Researcher: The target is a DUF985 domain-containing protein from unclassified Verrucomicrobiota: MTNDLTAQEVRQLLKLEPHATCGFVRVTFISKQRIAPGGLPPPFIDGRPAGSALYFMVTPDAPVRLHRIRNDQLYHHYLGDPIEVLMLHENGTSERAIVGPDLRAGQCVQLLIPGNTFHTARVIGDRRWFLGASTEWPGVERVDVEICDVEALAAKYPDVADDLRAFQKGSGD

The starting design is a 68-residue minibinder: SKKPYTPEEAEAMIARLEELKAKIKAGEATDDDYREAMSLLMDAAYRGGVKNAILKEVDALLIERLRQ

Co-folded model of the target and the binder:
Amino acid sequence: MTNDLTAQEVRQLLKLEPHATCGFVRVTFISKQRIAPGGLPPPFIDGRPAGSALYFMVTPDAPVRLHRIRNDQLYHHYLGDPIEVLMLHENGTSERAIVGPDLRAGQCVQLLIPGNTFHTARVIGDRRWFLGASTEWPGVERVDVEICDVEALAAKYPDVADDLRAFQKGSGD
Amino acid sequence: SKKPYTPEEAEAMIARLEELKAKIKAGEATDDDYREAMSLLMDAAYRGGVKNAILKEVDALLIERLRQ
């Protein structure tokens, strides 16, 4: 059944490719309804697609690397192991959430990551693979994505600095 | 809040993209090579300050892979 799929099989079946920040990805939707310039608040001054969505897979050696996007987004769990998400809030606090299927354990199948929230994630549980989606509003363009210097953020969030560094290495112990 | 690429940073990034382009064309690029190429294109778009044809050339190769 789905428990015997390997990461390589999931990648091949869904045509996922290596991604700059989010493990392995396939963009599945970019709205053809474009919000014109002036229809969104700053920083979206030149307009954007109304929304976008992608599959993403996280493996022990392919985590979600530390970044933020300007857009609001939801992470969704579909199949496989949970991911642990570490979010860095502008007020200097941090927050952890587990996106996964075990509702009795307090995992969520859907997680809001508000716009401009630095975050990183790694697969936990049996540490095989996580398959889920990111849905984004407005639709994401490259200029919306900030890939971060981990040491700069580690300095600003000293209580989680070691975790930030560890997450970039994934789940390989 | 990152600053635009300096000329020195841009030149180093362009040189690295040339290396990655060669690996991709030779069929020798690893998954991590593709991640790096994509991350450089995204960082260039975010920060600004880089003007070079290599950006579009690598982008075209990344798009072509998605069609395989």
């Amino acid at each position: 059944m789905t428990n015997d799929l390997t990461a390589q099989e999931v990648r091949q079946l869904l045509k996922l490719e290596p991604h700059a920040t989010c493990g392995f990805v396939r963009v599945t939707f970019i709205s053809k309804q474009r919000i014109a310039p002036g229809g969104l608040p700053p920083p979206f001054i030149d307009g954007r697609p109304a929304g976008s969505a992608l599959y993403f897979m996280v493996t022990p050696d392919a985590p979600v690397r530390l970044h933020r996007i300007r857009n609001d987004q939801l992470y969704h769990h579909y199949l496989g192991d949970p991911i642990e998400v570490l979010m860095l809030h502008e007020n200097g606090t941090s927050e952890r959430a587990i996106v996964g299927p075990d509702l009795r354990a307090g995992q969520c199948v859907q997680l809001l990551i508000p716009g401009n929230t630095f975050h990183t994630a790694r697969v936990i549980g049996d540490r095989r693979w996580f398959l889920g989606a990111s849905t984004e509003w407005p639709g994401v363009e490259r200029v919306d994505v900030e890939i971060c210097d981990v040491e700069a953020l580690a300095a600003k969030y000293p209580d989680v600095a070691d975790d930030l560094r560890a997450f970039q290495k994934g789940s390989g112990d | 809040s990152k600053k635009p690429y300096t000329p020195e940073e841009a030149e180093a990034m362009i040189a690295r993209l040339e290396e990655l382009k060669a690996k991709i064309k030779a069929g020798e690029a690893t998954d991590d090579d593709y991640r790096e190429a994509m991350s450089l294109l995204m960082d260039a778009a975010y920060r600004g300050g880089v003007k070079n044809a290599i950006l579009k050339e690598v982008d075209a190769l990344l798009i072509e892979r998605l069609r395989q």

How does it sit?

Modeller: All structures and binding outcomes here are computed, not measured. The binder's second helix lies across two target patches: D31, Y34, R35 and M38 meet the region around target P18, H19 and A20, while L41, M42, A45 and Y46 meet target R142, V145 and E146. Binder D31 forms a salt bridge with target R11. From the third helix, D59 and R65 pair with target R142 and E17, respectively.

Researcher: What does M42Y do?

Modeller: It is predicted to bind better and becomes the running best. Binder M42 rests against target R142 and V145. Tyrosine keeps those contacts, reaches target H19 and A20, and hydrogen-bonds to H19. Its rigid ring and polar tip seem suited to spanning both patches.

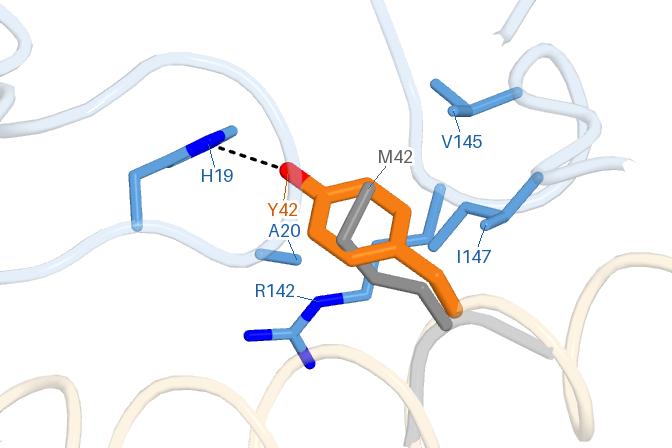
Binder M42Y beside target H19, A20, R142 and V145, with the old side chain gray, the new one orange and target residues blue. The close-ups each come from a single predicted structure, whose polar contacts are dashed; the description keeps to bonds found in a majority of the models.

Researcher: What about S39Q/Y42W?

Modeller: Predicted binding is far worse, and no reliable pose emerges. Binder S39 only grazes the target, whereas Y42 bridges the patches. Both replacements are larger and may crowd the interface, but their effects cannot be separated.

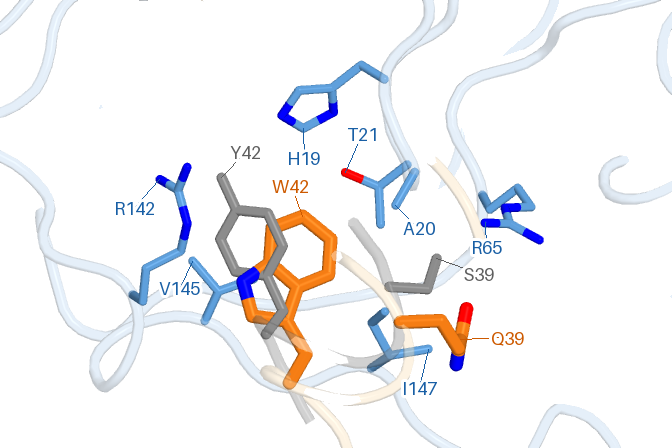
Binder S39Q/Y42W near target H19, A20, R65 and I147.

Researcher: And D31E?

Modeller: This design is far inferior by the score. Binder D31 pairs with target R11 and lies against P18, while the variant has no dependable placement. Glutamate keeps the charge but is one carbon longer, so reach probably matters too.

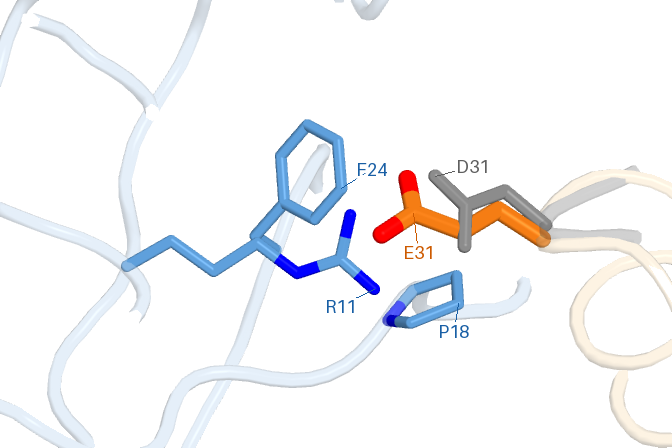
Binder D31E overlaid on the earlier pose, with target R11, P18 and F24.

Researcher: How does D31N compare?

Modeller: It is predicted to bind much worse than the running best. Asparagine still touches target P18 but, being neutral, loses the R11 salt bridge. The binder shifts, breaking the hydrogen bonds from its R35 and Y42 to target H19 and parting its L41 from target R142. The aspartate may help hold the whole helix in register.

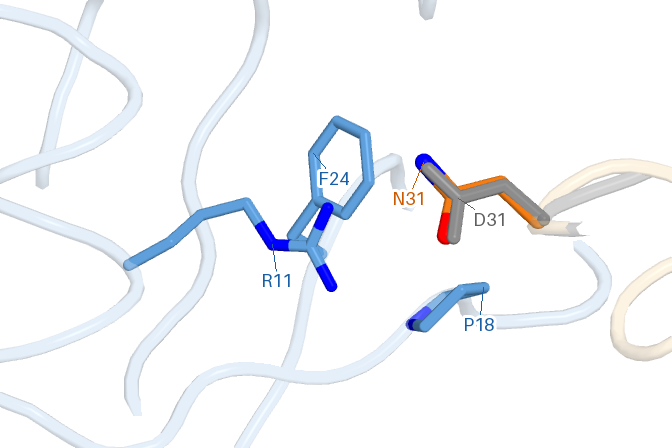
Binder D31N beside target R11, P18 and F24.

Researcher: What happens with Y46H?

Modeller: By the score, it is greatly inferior. Binder Y46 covers target V145 and E146 and hydrogen-bonds to E146; with histidine, the complex is too uncertain to read. The smaller ring plausibly cannot supply the same surface and reach.

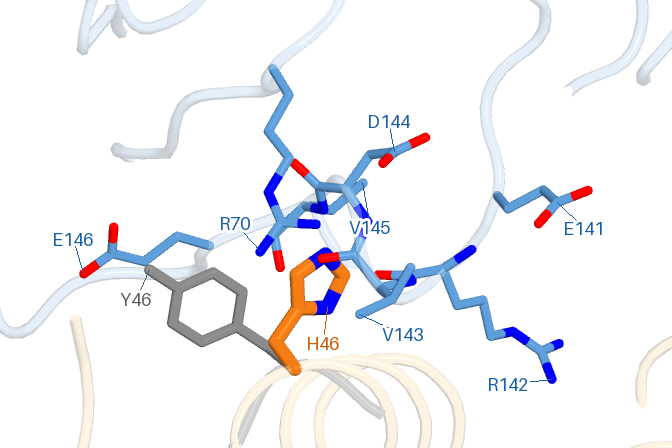
Binder Y46H overlaid on the earlier pose, with target R142, V145 and E146.

Researcher: And R35G?

Modeller: The design is predicted to bind far worse, with no trustworthy pose. Binder R35 lies along target P18 and H19 and hydrogen-bonds to the backbone of H19 and G23. Glycine has no side chain to grip that loop, and it may also loosen the binder's helix.

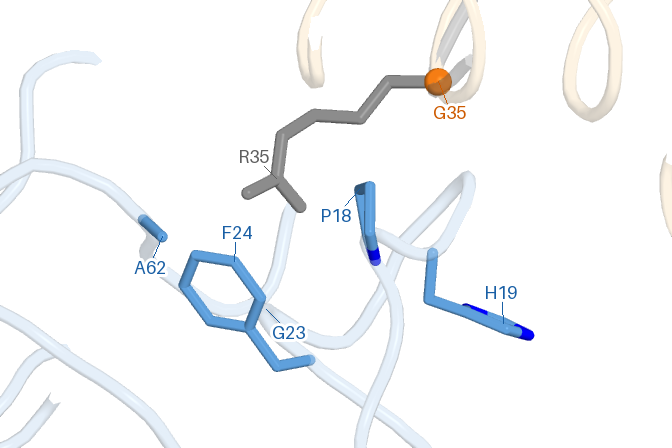
Binder R35G overlaid on the earlier pose, with target P18, H19 and G23.

Researcher: What does Y42E give?

Modeller: A design that is much inferior by the score. Glutamate still touches target R142 and V145 but gives up tyrosine's contacts with H19 and A20, including the hydrogen bond. A negative charge near the arginine evidently does not replace the link between the patches.

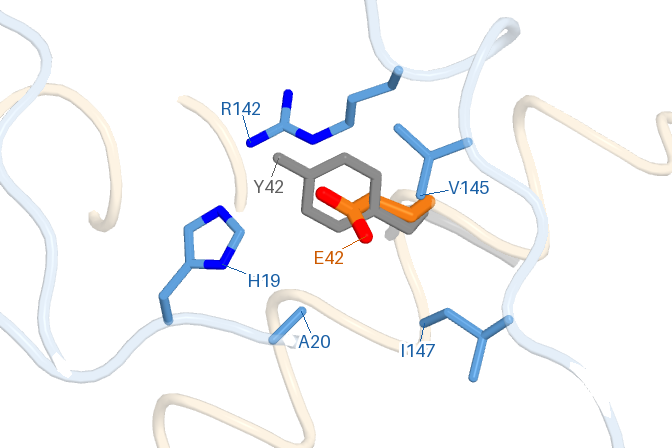
Binder Y42E among target H19, A20, R142 and V145.

Researcher: How about Y46V/L66W?

Modeller: Predicted binding falls sharply, and the binder's placement is unresolved. Valine lacks the ring and hydroxyl that Y46 offers target V145 and E146, while tryptophan adds bulk where binder L66 meets target E17. The loss agrees with Y46H, though either substitution could contribute.

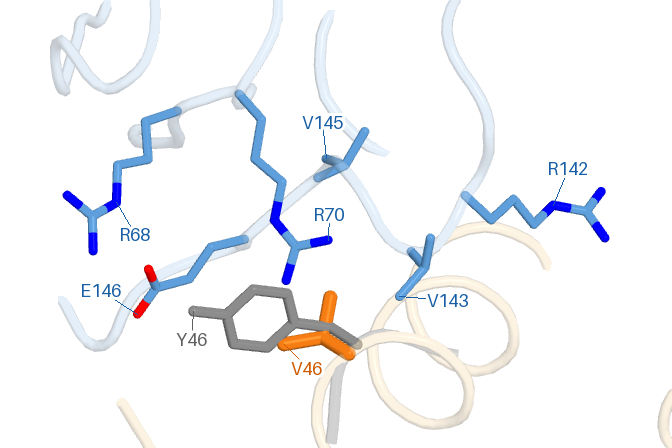
Binder Y46V overlaid on the earlier pose, with target R142, V145 and E146.

Researcher: And Y42Q?

Modeller: It too is predicted to bind far worse. The binder adopts a different pose, in which glutamine hydrogen-bonds to the backbone of target H19 and touches target H19, A20 and R65, but leaves R142 and V145. Glutamate keeps one patch and glutamine the other, which suggests that tyrosine's value lies in holding both.

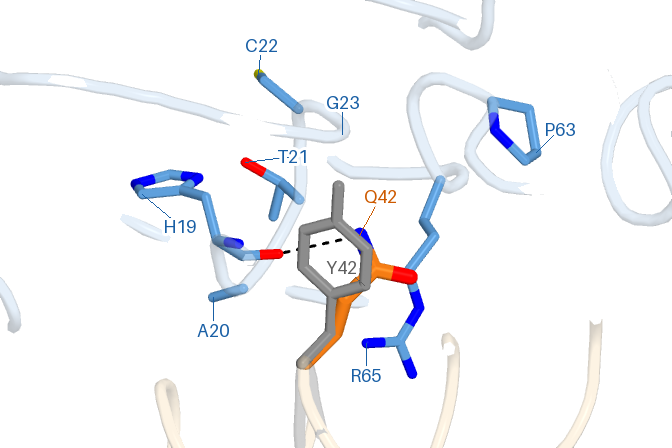
Binder Y42Q with the old binder laid onto the new pose, near target H19, A20 and R65.

Researcher: What comes of Y42E/D59S?

Modeller: It is heavily inferior by the score and yields no credible pose. Besides losing the bridging tyrosine, it removes the charge that pairs binder D59 with target R142. Y42E alone already carries a large penalty, so the serine's share is unclear.

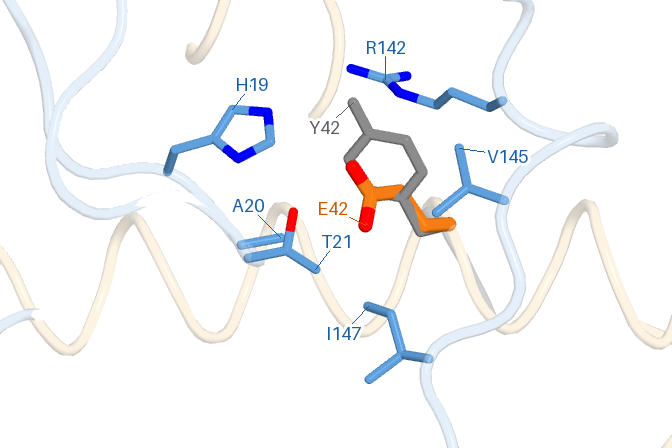
Binder Y42E overlaid on the earlier pose, with target H19, R142 and V145.

Researcher: And R35N/Y42H?

Modeller: This pair is predicted to bind much worse, leaving the arrangement in doubt. Binder R35 and Y42 both hydrogen-bond to target H19. The shorter replacements may fall short of that loop, though neither substitution is seen alone.

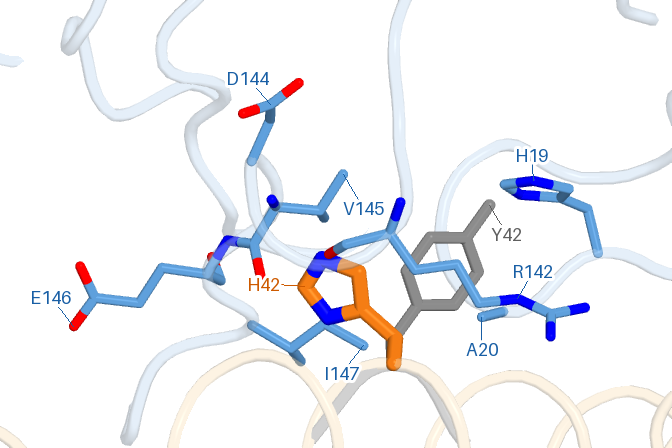
Binder Y42H overlaid on the earlier pose, with target H19, A20 and V145.

Researcher: What does D31Y do?

Modeller: It is inferior by the score, though less severely than D31E or D31N. Tyrosine loses the salt bridge to target R11, keeps P18, and adds contacts with F24 and A62 and a hydrogen bond to the G23 backbone. Binder R35 gives up P18 and its backbone hydrogen bonds, settling against target A20 and the like-charged target R65. The ring's new contacts apparently compensate only in part.

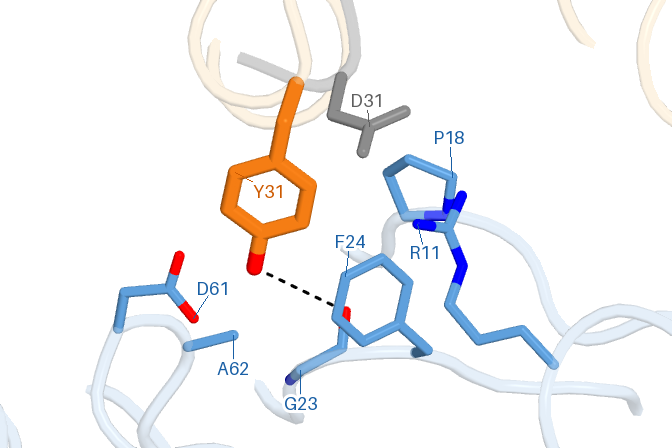
Binder D31Y among target R11, P18, G23, F24 and A62.

Researcher: How does D59M/R65M fare?

Modeller: Far worse binding is predicted. Binder M59 touches target R142 but cannot form aspartate's salt bridge. Binder M65 has no lasting target contact, so the bridge to target E17 goes too, and binder L41 loses R142. Removing the like charge near target R11 seemingly cannot offset this, though the two substitutions' costs are inseparable.

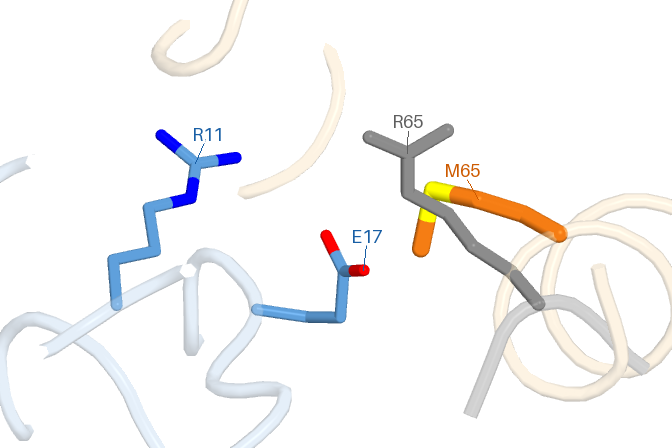
Binder R65M beside target R11 and E17.

Researcher: And L41I?

Modeller: Predicted binding is essentially unchanged, so M42Y remains the running best. Isoleucine only brushes target R142, which leucine lies against. Elsewhere, binder L66 leaves target E17 for V25 and forms a backbone-to-backbone hydrogen bond with V27. Either the close leucine contact matters little or these gains balance its loss.

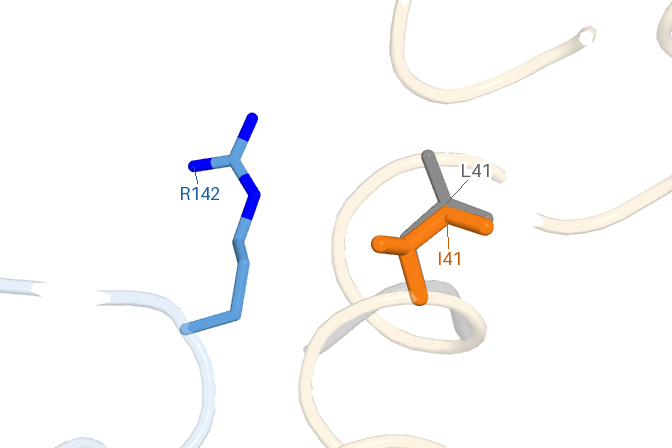
Binder L41I beside target R142.

Researcher: What about M13L/D43K?

Modeller: It is predicted to bind better and becomes the running best. Binder position 13, in the first helix, makes no persistent target contact as either residue. Nor does binder D43, but lysine there reaches target I147, probably using its long hydrocarbon stem. Meanwhile, binder K2 loses its hydrogen bond to the I147 backbone and sits near the like-charged target R70. The lysine contact is a plausible source of the gain, but M13L could act through the binder's fold, so neither earns sole credit.

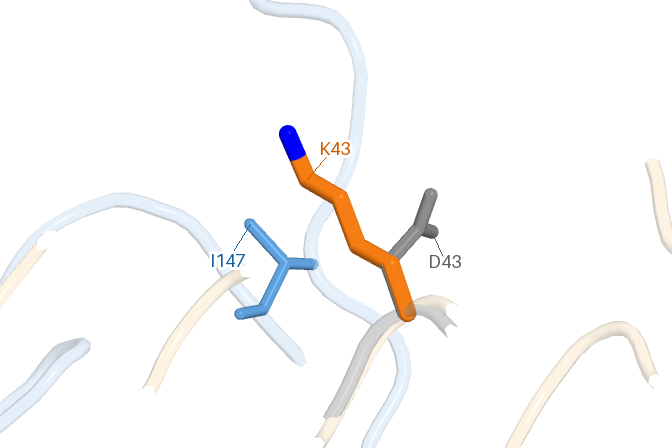
Binder D43K beside target I147.

Researcher: Which design is best overall?

Modeller: M13L/M42Y/D43K, which has a confidently modelled interface and is predicted to bind better than the start: SKKPYTPEEAEALIARLEELKAKIKAGEATDDDYREAMSLLYKAAYRGGVKNAILKEVDALLIERLRQ

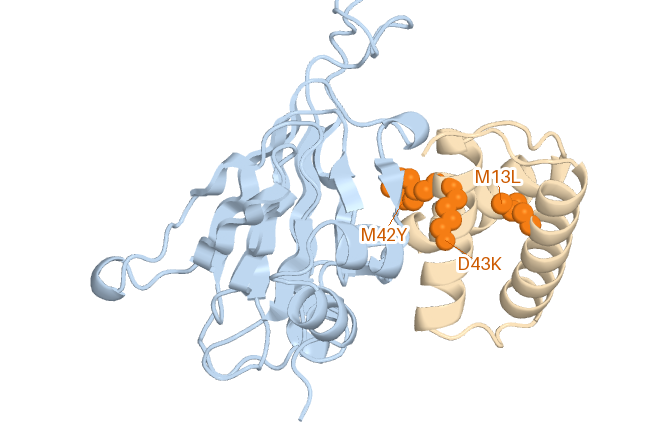
The whole final complex, with the target pale blue, the binder pale orange and side chains that differ from the start as orange spheres.

Researcher: What does this target want from a binder?

Modeller: The predictions favor a helix that holds both patches at once. Tyrosine at binder position 42 links target H19 and A20 with R142 and V145. On one side, aspartate at 31 pairs with target R11 and arginine at 35 grips the loop backbone. On the other, tyrosine at 46 covers target V145 and hydrogen-bonds to E146.

They also favor keeping the binder's D59 and R65 salt bridges and including L13 with K43, although that evidence comes from combined substitutions. Binder position 41 accepts leucine or isoleucine. The changes to avoid are lengthening or neutralizing D31, stripping the side chain from R35, and trading Y42 or Y46 for smaller residues. Even similar-looking replacements such as D31E and Y46H carry large predicted penalties.